# Interface mutations in a nanobody designed against TusB

The target is the sulfur relay protein TusB from Gammaproteobacteria: MSTLHIVNKPRQAMELCIRAVASGDTVLLIEDAVYELMSSAQRLNVLPGGCSVCVMDMDAKARGVEVSAPFEVIDYNRFVSLCVDDDKILSWF

The starting binder is a nanobody (VHH): QLQLVESGGGLVQAGGSMRLSCAASRNLDHYIVGWHRQAPGKQRELVAKIFGDHIYYADSVKGRFTISRDNTKNTVYLQMNSLKVEDTAVYYCAAFDLRTLRLYWGQGTQVTVSS

The two are predicted to dock like this:
Amino acid sequence: MSTLHIVNKPRQAMELCIRAVASGDTVLLIEDAVYELMSSAQRLNVLPGGCSVCVMDMDAKARGVEVSAPFEVIDYNRFVSLCVDDDKILSWF
Amino acid sequence: QLQLVESGGGLVQAGGSMRLSCAASRNLDHYIVGWHRQAPGKQRELVAKIFGDHIYYADSVKGRFTISRDNTKNTVYLQMNSLKVEDTAVYYCAAFDLRTLRLYWGQGTQVTVSS
């Protein structure tokens, strides 16, 4: 029913992911993909309504990227829960 | 890479029980392991997943199915009780690697529940 999209690089990987996201899906930014939040999260503005964007806390902290609403900061336990709870997982690297 | 082999499927009467096994070619410590099923003419659906203390069950199987793992045998089990004709499907084991974010599938095992 729902898909978890995991993105680890900005720009090209993020663009490919965005084309696949449907309403109800979750996008998780890890590693360098957290930099997508910096330029007012411009690229993320086209995501369909009803999807969620999550950001790995350790990756944002390591890169000095502040995370604010509507984006959710998650820890490893929440990451595992997302991976277990979603029907499908796609990785964009 | 990782290889997954399902076994334990077969024919069983409604109300009966069956246990499926998914044997992995290596340790599963960093894998989320799950069972999916595909009934004739239907899309493949998630049944259950396990990683450490994190367990998920689809609503249709809650209370009847139990997923468990034996890390010493690199094996994940699906205990299926109170089986219904609707549980008839090919059951697939899947493992998601938390390090590489790759997904691996087994070849499937047929479960047929007769009334």

The site on TusB combines helical residues (Tyr76, Phe79, Val80, Ser81, Cys83, Val84, Asp85), strand residues (Ile6, Ile89, Ser91) and loop residues (Ile30, Asp86, Asp87, Phe93). Below, target residues are labelled TusB, and the rest belong to the nanobody. Numbering is sequential along each chain and follows no antibody scheme.

All structures and effects on binding reported here come from computation, not experiment. Each trial mutates the incumbent, the best design so far, and is compared with it.

## Trial 1: leucine 98 to phenylalanine

With phenylalanine at position 98 in CDR3, the nanobody is predicted to bind worse. Leu98 rests against TusB Phe79, whereas the variant cannot be placed reliably on the target. The ring may fit poorly where a branched side chain sits comfortably.

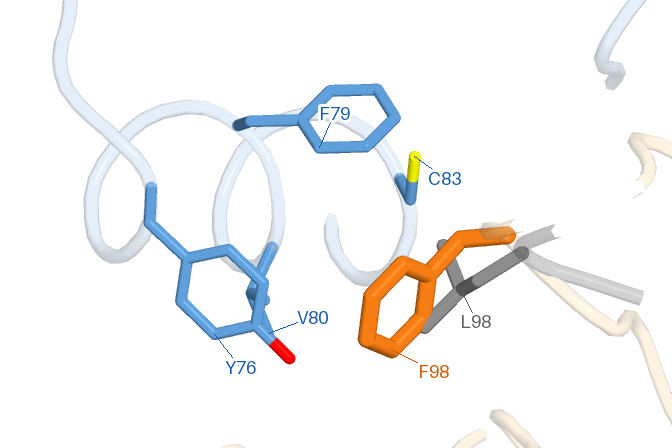
Leucine 98 to phenylalanine, with the old side chain gray, the new one orange, and TusB Tyr76, Phe79, Val80 and Cys83 blue. Throughout, dashed lines are the polar contacts of just the one model drawn; only those that persist from model to model count as bonds in the text.

## Trial 2: isoleucine 32 to leucine, phenylalanine 51 to isoleucine, leucine 101 to phenylalanine

These mutations, one per CDR, leave computed binding about level, and the incumbent stays. Leu32 keeps TusB Cys83 but loses TusB Val84, and Ile51 only grazes TusB Val80, against which Phe51 packs. Phe101 adds TusB Ile30 and Phe79 but loses the backbone hydrogen bond to TusB Ser91, while Leu98 gains TusB Cys83. Gains and losses plausibly cancel.

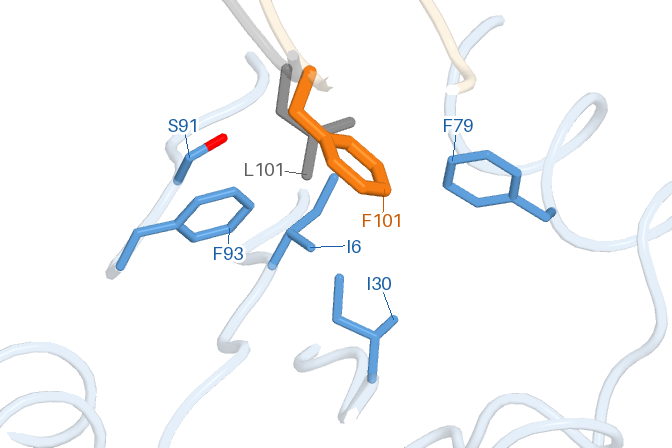
Leucine 101 to phenylalanine, among TusB Ile6, Ile30, Phe79, Ser91 and Phe93.

## Trial 3: phenylalanine 51 to arginine

Arginine at position 51 in CDR2 makes the modelled interaction weaker. Phe51 lies against TusB Val80, and no dependable binding geometry emerges after the mutation. A long, charged side chain probably suits this nonpolar patch badly.

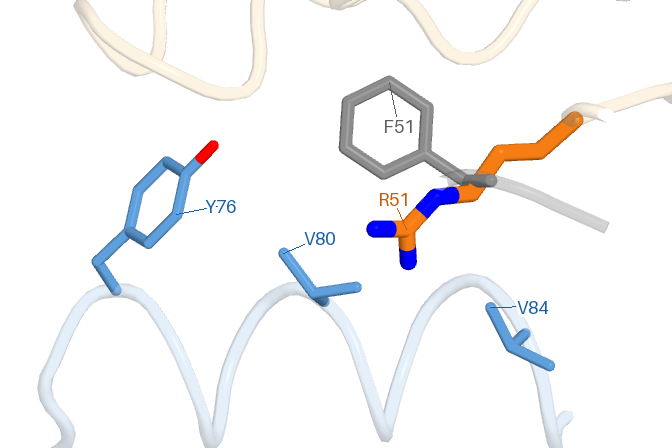
Phenylalanine 51 to arginine, near TusB Tyr76, Val80 and Val84.

## Trial 4: leucine 101 to tryptophan

Computed binding goes down with tryptophan at position 101 in CDR3. Leu101 contacts TusB Ile6 and Phe93, and its backbone hydrogen-bonds to TusB Ser91. The variant's placement is uncertain, but the double ring may be too large for this spot.

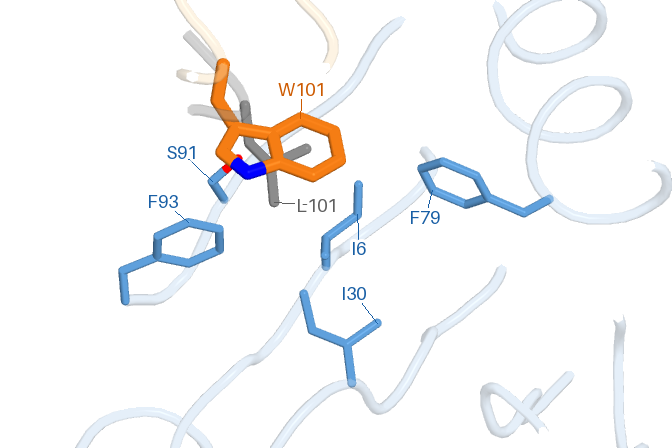
Leucine 101 to tryptophan, beside TusB Ile6, Ser91 and Phe93.

## Trial 5: phenylalanine 51 to glycine

With glycine at position 51, the nanobody is predicted to bind far more tightly and becomes the incumbent. Gly51 gives up the ring's packing and merely brushes TusB Val80 and Val84. Elsewhere, however, His54 gains a hydrogen bond to TusB Asn77, Phe96 reaches TusB Ile6, and Leu98 reaches TusB Cys83. Removing bulk, or freeing the backbone, may let the surrounding loops settle against the target.

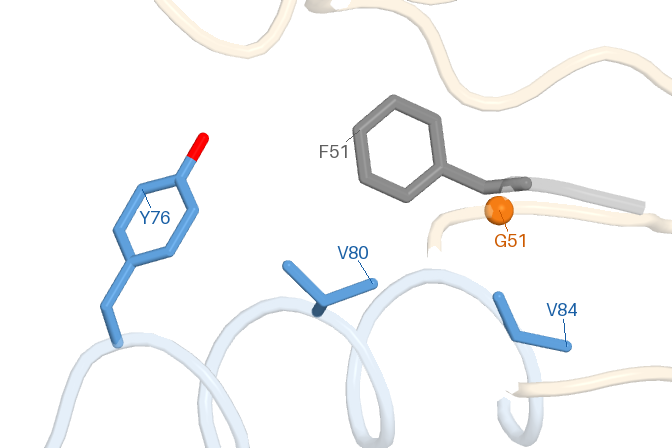
Phenylalanine 51 to glycine, near TusB Tyr76, Val80 and Val84.

## Trial 6: leucine 101 to glycine

Glycine at position 101 makes the modelled interaction much weaker. The backbone hydrogen bond to TusB Ser91 survives, but packing against TusB Ile6, Ser91 and Phe93 disappears. The hydrophobic side chain therefore appears to supply much of this position's value.

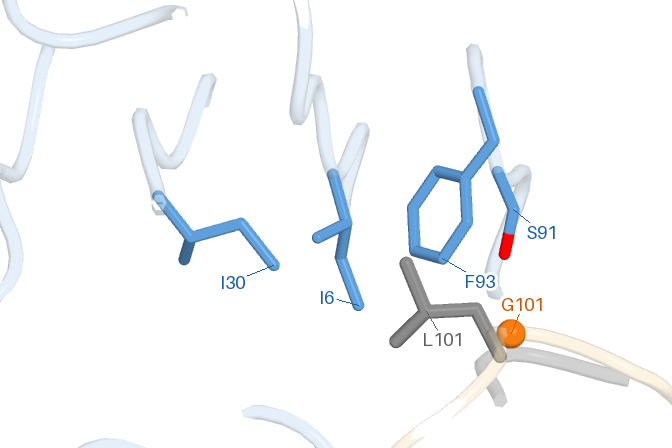
Leucine 101 to glycine, with TusB Ile6, Ile30, Ser91 and Phe93.

## Trial 7: glycine 51 to alanine, histidine 54 to leucine, tyrosine 56 to serine

Together these CDR2 mutations lower computed binding. Ala51, like glycine, hardly meets the target, and Ser56 retains tyrosine's contact with TusB Val84. Leu54 keeps TusB Val80 but loses histidine's hydrogen bond to TusB Asn77 and its packing against TusB Ser81 and Val84. Those losses, or crowding by the added methyl at 51, could be responsible; the trial does not separate them.

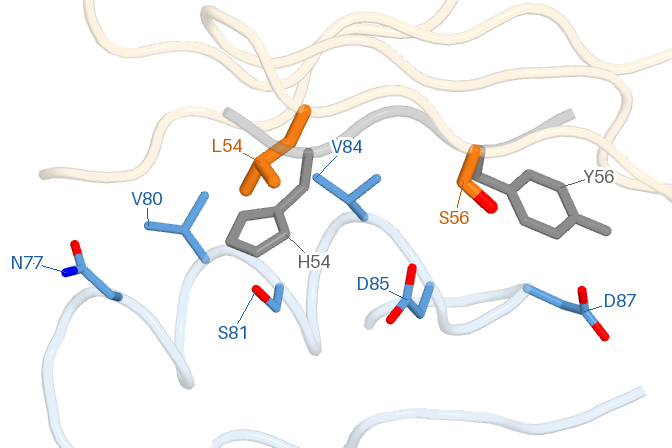
Histidine 54 to leucine and tyrosine 56 to serine, along TusB Asn77, Val80, Ser81 and Val84.

## Trial 8: tyrosine 56 to leucine, phenylalanine 96 to methionine, leucine 98 to methionine

This combination is predicted to bind far worse. Leu56 retains only a glancing contact with TusB Val84. In CDR3, Met96 loses TusB Ile6, while Met98 adds TusB Tyr76 and Val80. Unchanged residues suffer too: His54 loses TusB Asn77 and Val80, and Leu101 its hydrogen bond to TusB Ser91. The interface seems to shift in a way that the wider reach of Met98 cannot offset.

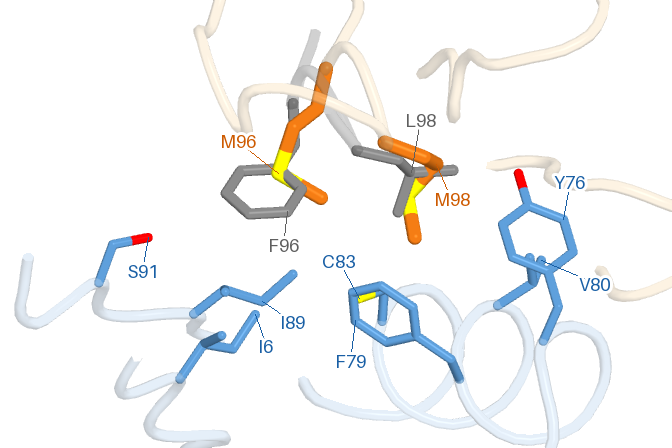
Leucine 98 and phenylalanine 96 each to methionine, facing TusB Ile6, Phe79, Cys83 and Ile89.

## Trial 9: glycine 51 to methionine, histidine 54 to leucine, leucine 98 to lysine

Computed binding falls steeply with these mutations, and the variant's contacts are too uncertain to read. Possible causes include renewed bulk at 51, removal of the His54 hydrogen bond, and a charge where Leu98 meets TusB Phe79 and Cys83.

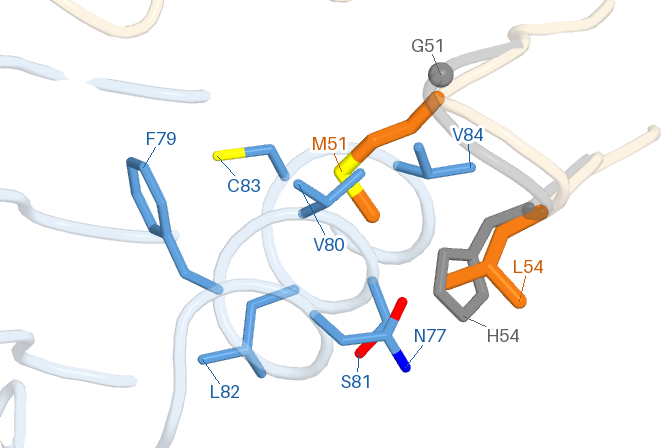
Histidine 54 to leucine and glycine 51 to methionine, overlaid on the incumbent's pose near TusB Asn77, Val80 and Val84.

## Trial 10: lysine 49 to leucine, glycine 52 to tyrosine, phenylalanine 96 to valine

The modelled interaction gets far weaker with this set, and no trustworthy complex results. Lys49 in CDR2 donates hydrogen bonds to the backbone of TusB Cys83 and Asp86, which a leucine side chain cannot do. Tyr52 may also crowd TusB Val80, and Val96 may be too short to span TusB Ile6, Cys83 and Ile89 as phenylalanine does.

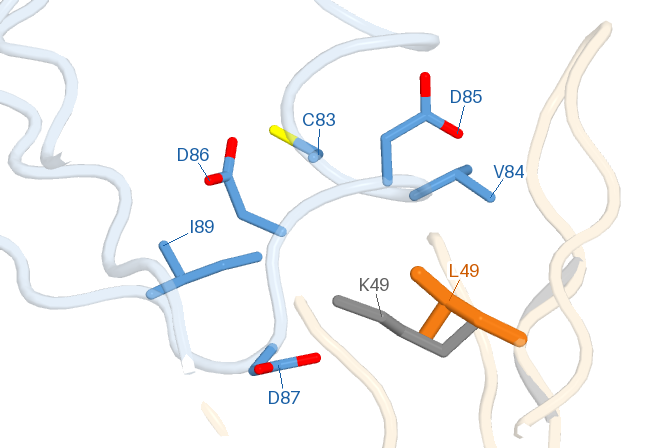
Lysine 49 to leucine, overlaid on the incumbent's pose beside TusB Cys83, Val84 and Asp86.

## Trial 11: isoleucine 32 to leucine, lysine 49 to glutamine, glycine 51 to tyrosine

This variant is predicted to bind much more weakly. Its position on TusB is unresolved, so any explanation is tentative. Glutamine can donate hydrogen bonds but lacks lysine's charge and reach, tyrosine returns a ring to position 51, and Leu32 alters the shape facing TusB Cys83 and Val84.

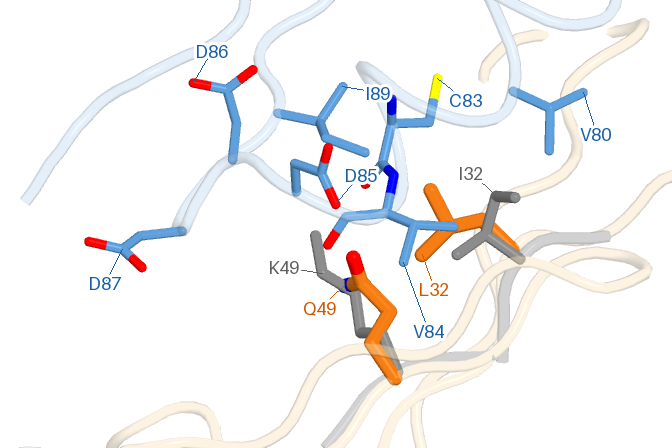
Lysine 49 to glutamine and isoleucine 32 to leucine, superimposed on the incumbent's pose near TusB Cys83, Val84 and Asp86.

## Trial 12: leucine 101 to asparagine

Asparagine at position 101 sends computed binding sharply down. No reliable arrangement replaces leucine's packing against TusB Ile6, Ser91 and Phe93. Because the two side chains are similar in size, a polar amide in nonpolar surroundings is the likely problem.

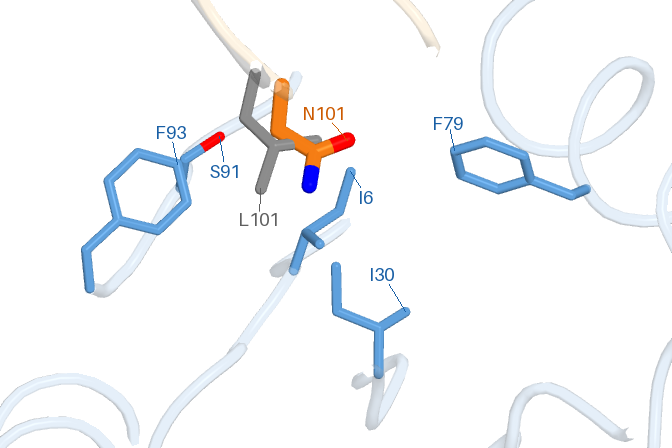
Leucine 101 to asparagine, among TusB Ile6, Ile30, Phe79, Ser91 and Phe93.

## Trial 13: isoleucine 32 to valine

Valine at position 32 in CDR1 makes the modelled interaction stronger and is carried forward. Both side chains pack against TusB Cys83 and Val84, so the contacts do not explain the gain. Valine keeps the beta branch with one carbon fewer and may fit more easily.

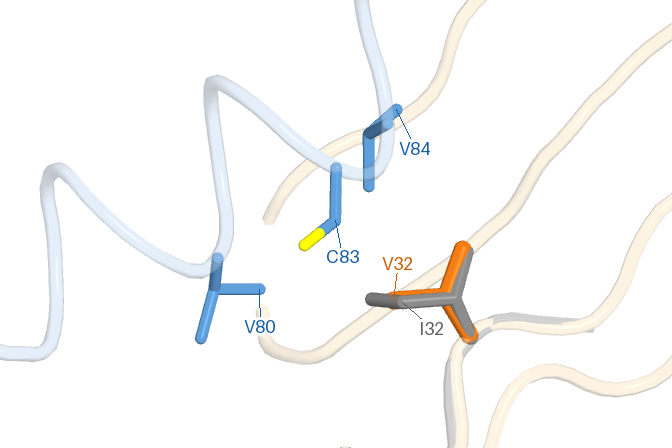
Isoleucine 32 to valine, opposite TusB Val80, Cys83 and Val84.

## Trial 14: histidine 54 to leucine

With leucine at position 54 as the only mutation, the design is predicted to bind worse. Packing against TusB Val80, Ser81 and Val84 persists, but the hydrogen bond to TusB Asn77 is lost, which plausibly accounts for the decline.

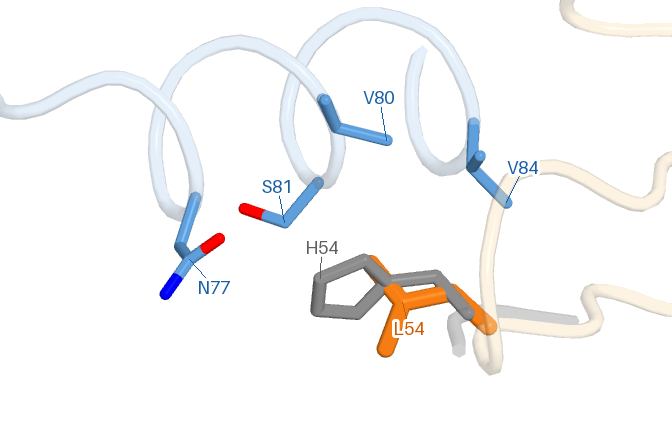
Histidine 54 to leucine, beside TusB Asn77, Val80, Ser81 and Val84.

## Trial 15: histidine 54 to leucine, tyrosine 56 to serine, arginine 102 to leucine

Computed binding goes up with these mutations, and all three enter the incumbent. Leu54 again keeps its packing and loses the bond to TusB Asn77. Ser56 holds the contact with TusB Val84 and adds a hydrogen bond to that residue's backbone. In CDR3, Leu102 lies against TusB Phe93 as arginine does, perhaps making a better nonpolar partner. Since Leu54 alone is unfavorable, the gain presumably involves Ser56, Leu102 or both, but neither is tested alone.

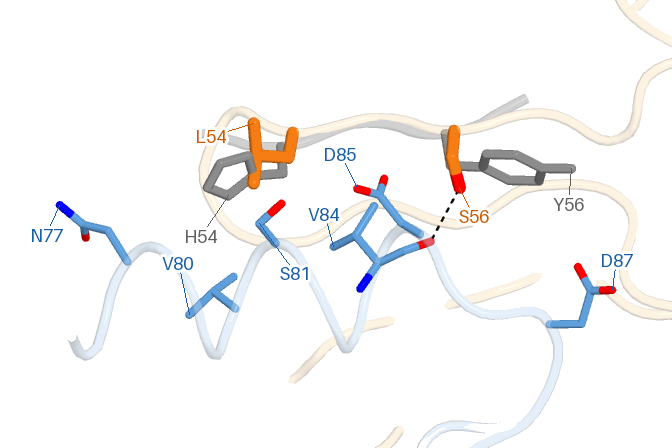
Histidine 54 to leucine and tyrosine 56 to serine, with TusB Asn77, Val80, Ser81 and Val84.

## Trial 16: leucine 54 to tyrosine, phenylalanine 96 to leucine, leucine 101 to glutamine

The resulting nanobody is predicted to bind far more weakly. Tyr54 adds contact with TusB Asn77, but Leu96 loses TusB Ile6. Gln101 keeps only TusB Ile6, giving up TusB Ile30 and Phe93 and the bond to TusB Ser91, and Leu102 also leaves TusB Phe93. Erosion of the CDR3 contacts probably dominates, consistent with the effect of asparagine at 101.

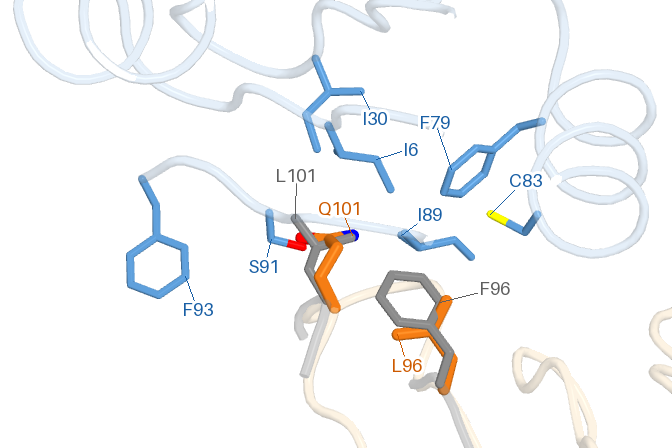
Leucine 101 to glutamine and phenylalanine 96 to leucine, near TusB Ile6, Ile30, Ile89, Ser91 and Phe93.

## Trial 17: lysine 49 to methionine, isoleucine 50 to tryptophan, serine 56 to leucine

These CDR2 mutations make the modelled interaction much weaker, with no credible binding geometry. Methionine and leucine cannot reproduce the side-chain hydrogen bonds from Lys49 and Ser56 to the target backbone. Tryptophan also adds bulk where Ile50 only skims TusB Val84. Any of the three could contribute.

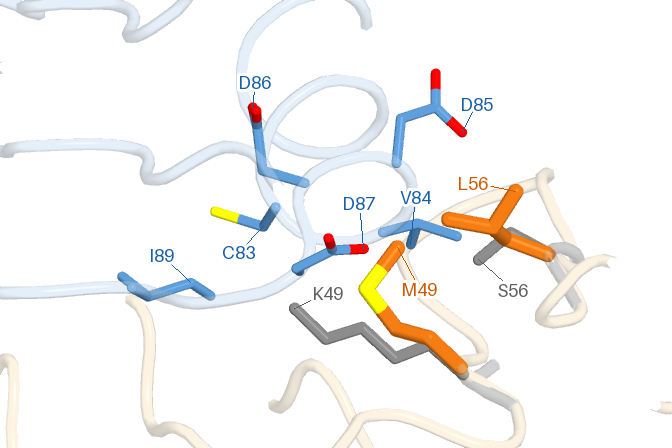
Lysine 49 to methionine and serine 56 to leucine, superimposed on the incumbent's pose beside TusB Cys83, Val84 and Asp86.

## The resulting design

The best design overall comes from trial 15: QLQLVESGGGLVQAGGSMRLSCAASRNLDHYVVGWHRQAPGKQRELVAKIGGDLISYADSVKGRFTISRDNTKNTVYLQMNSLKVEDTAVYYCAAFDLRTLLLYWGQGTQVTVSS

It carries isoleucine 32 to valine, phenylalanine 51 to glycine, histidine 54 to leucine, tyrosine 56 to serine and arginine 102 to leucine. It is predicted to bind far better than the start, through a confidently modelled interface that also includes framework Leu46 against TusB Asp87.

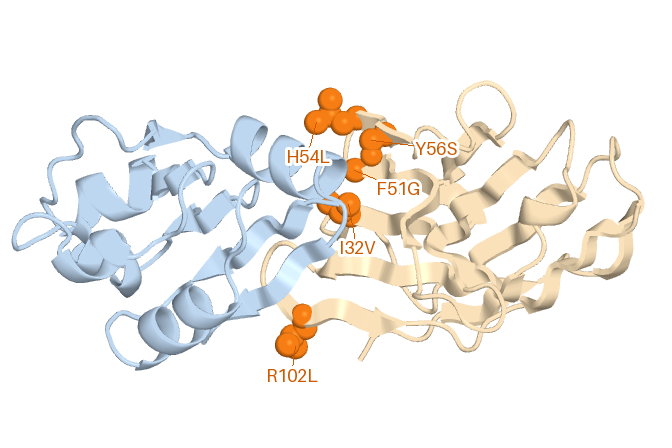
The final complex, with TusB pale blue, the nanobody pale orange, and side chains that differ from the start as orange spheres.

## What TusB wants from a binder

The predictions favor a hydrophobic CDR3, with Phe96 against TusB Ile6, Cys83 and Ile89, Leu98 against TusB Phe79 and Cys83, and Leu102 against TusB Phe93. The evidence is clearest at position 101, where leucine covers TusB Ile6, Ile30 and Phe93 while its backbone bonds to TusB Ser91.

Along the helix, they favor compact residues: valine at 32 and especially glycine at 51. Lys49 and Ser56 supply hydrogen bonds to the target backbone near the helix end, although both positions are tested only in combinations. Position 54 covers TusB Val80, Ser81 and Val84, with histidine preferred to leucine when it alone changes.

The predictions argue against bulky residues at 51, phenylalanine at 98, and glycine, polar amides or tryptophan at 101. Every combination that replaces Lys49 or Phe96 also lowers computed binding greatly, so both are best retained.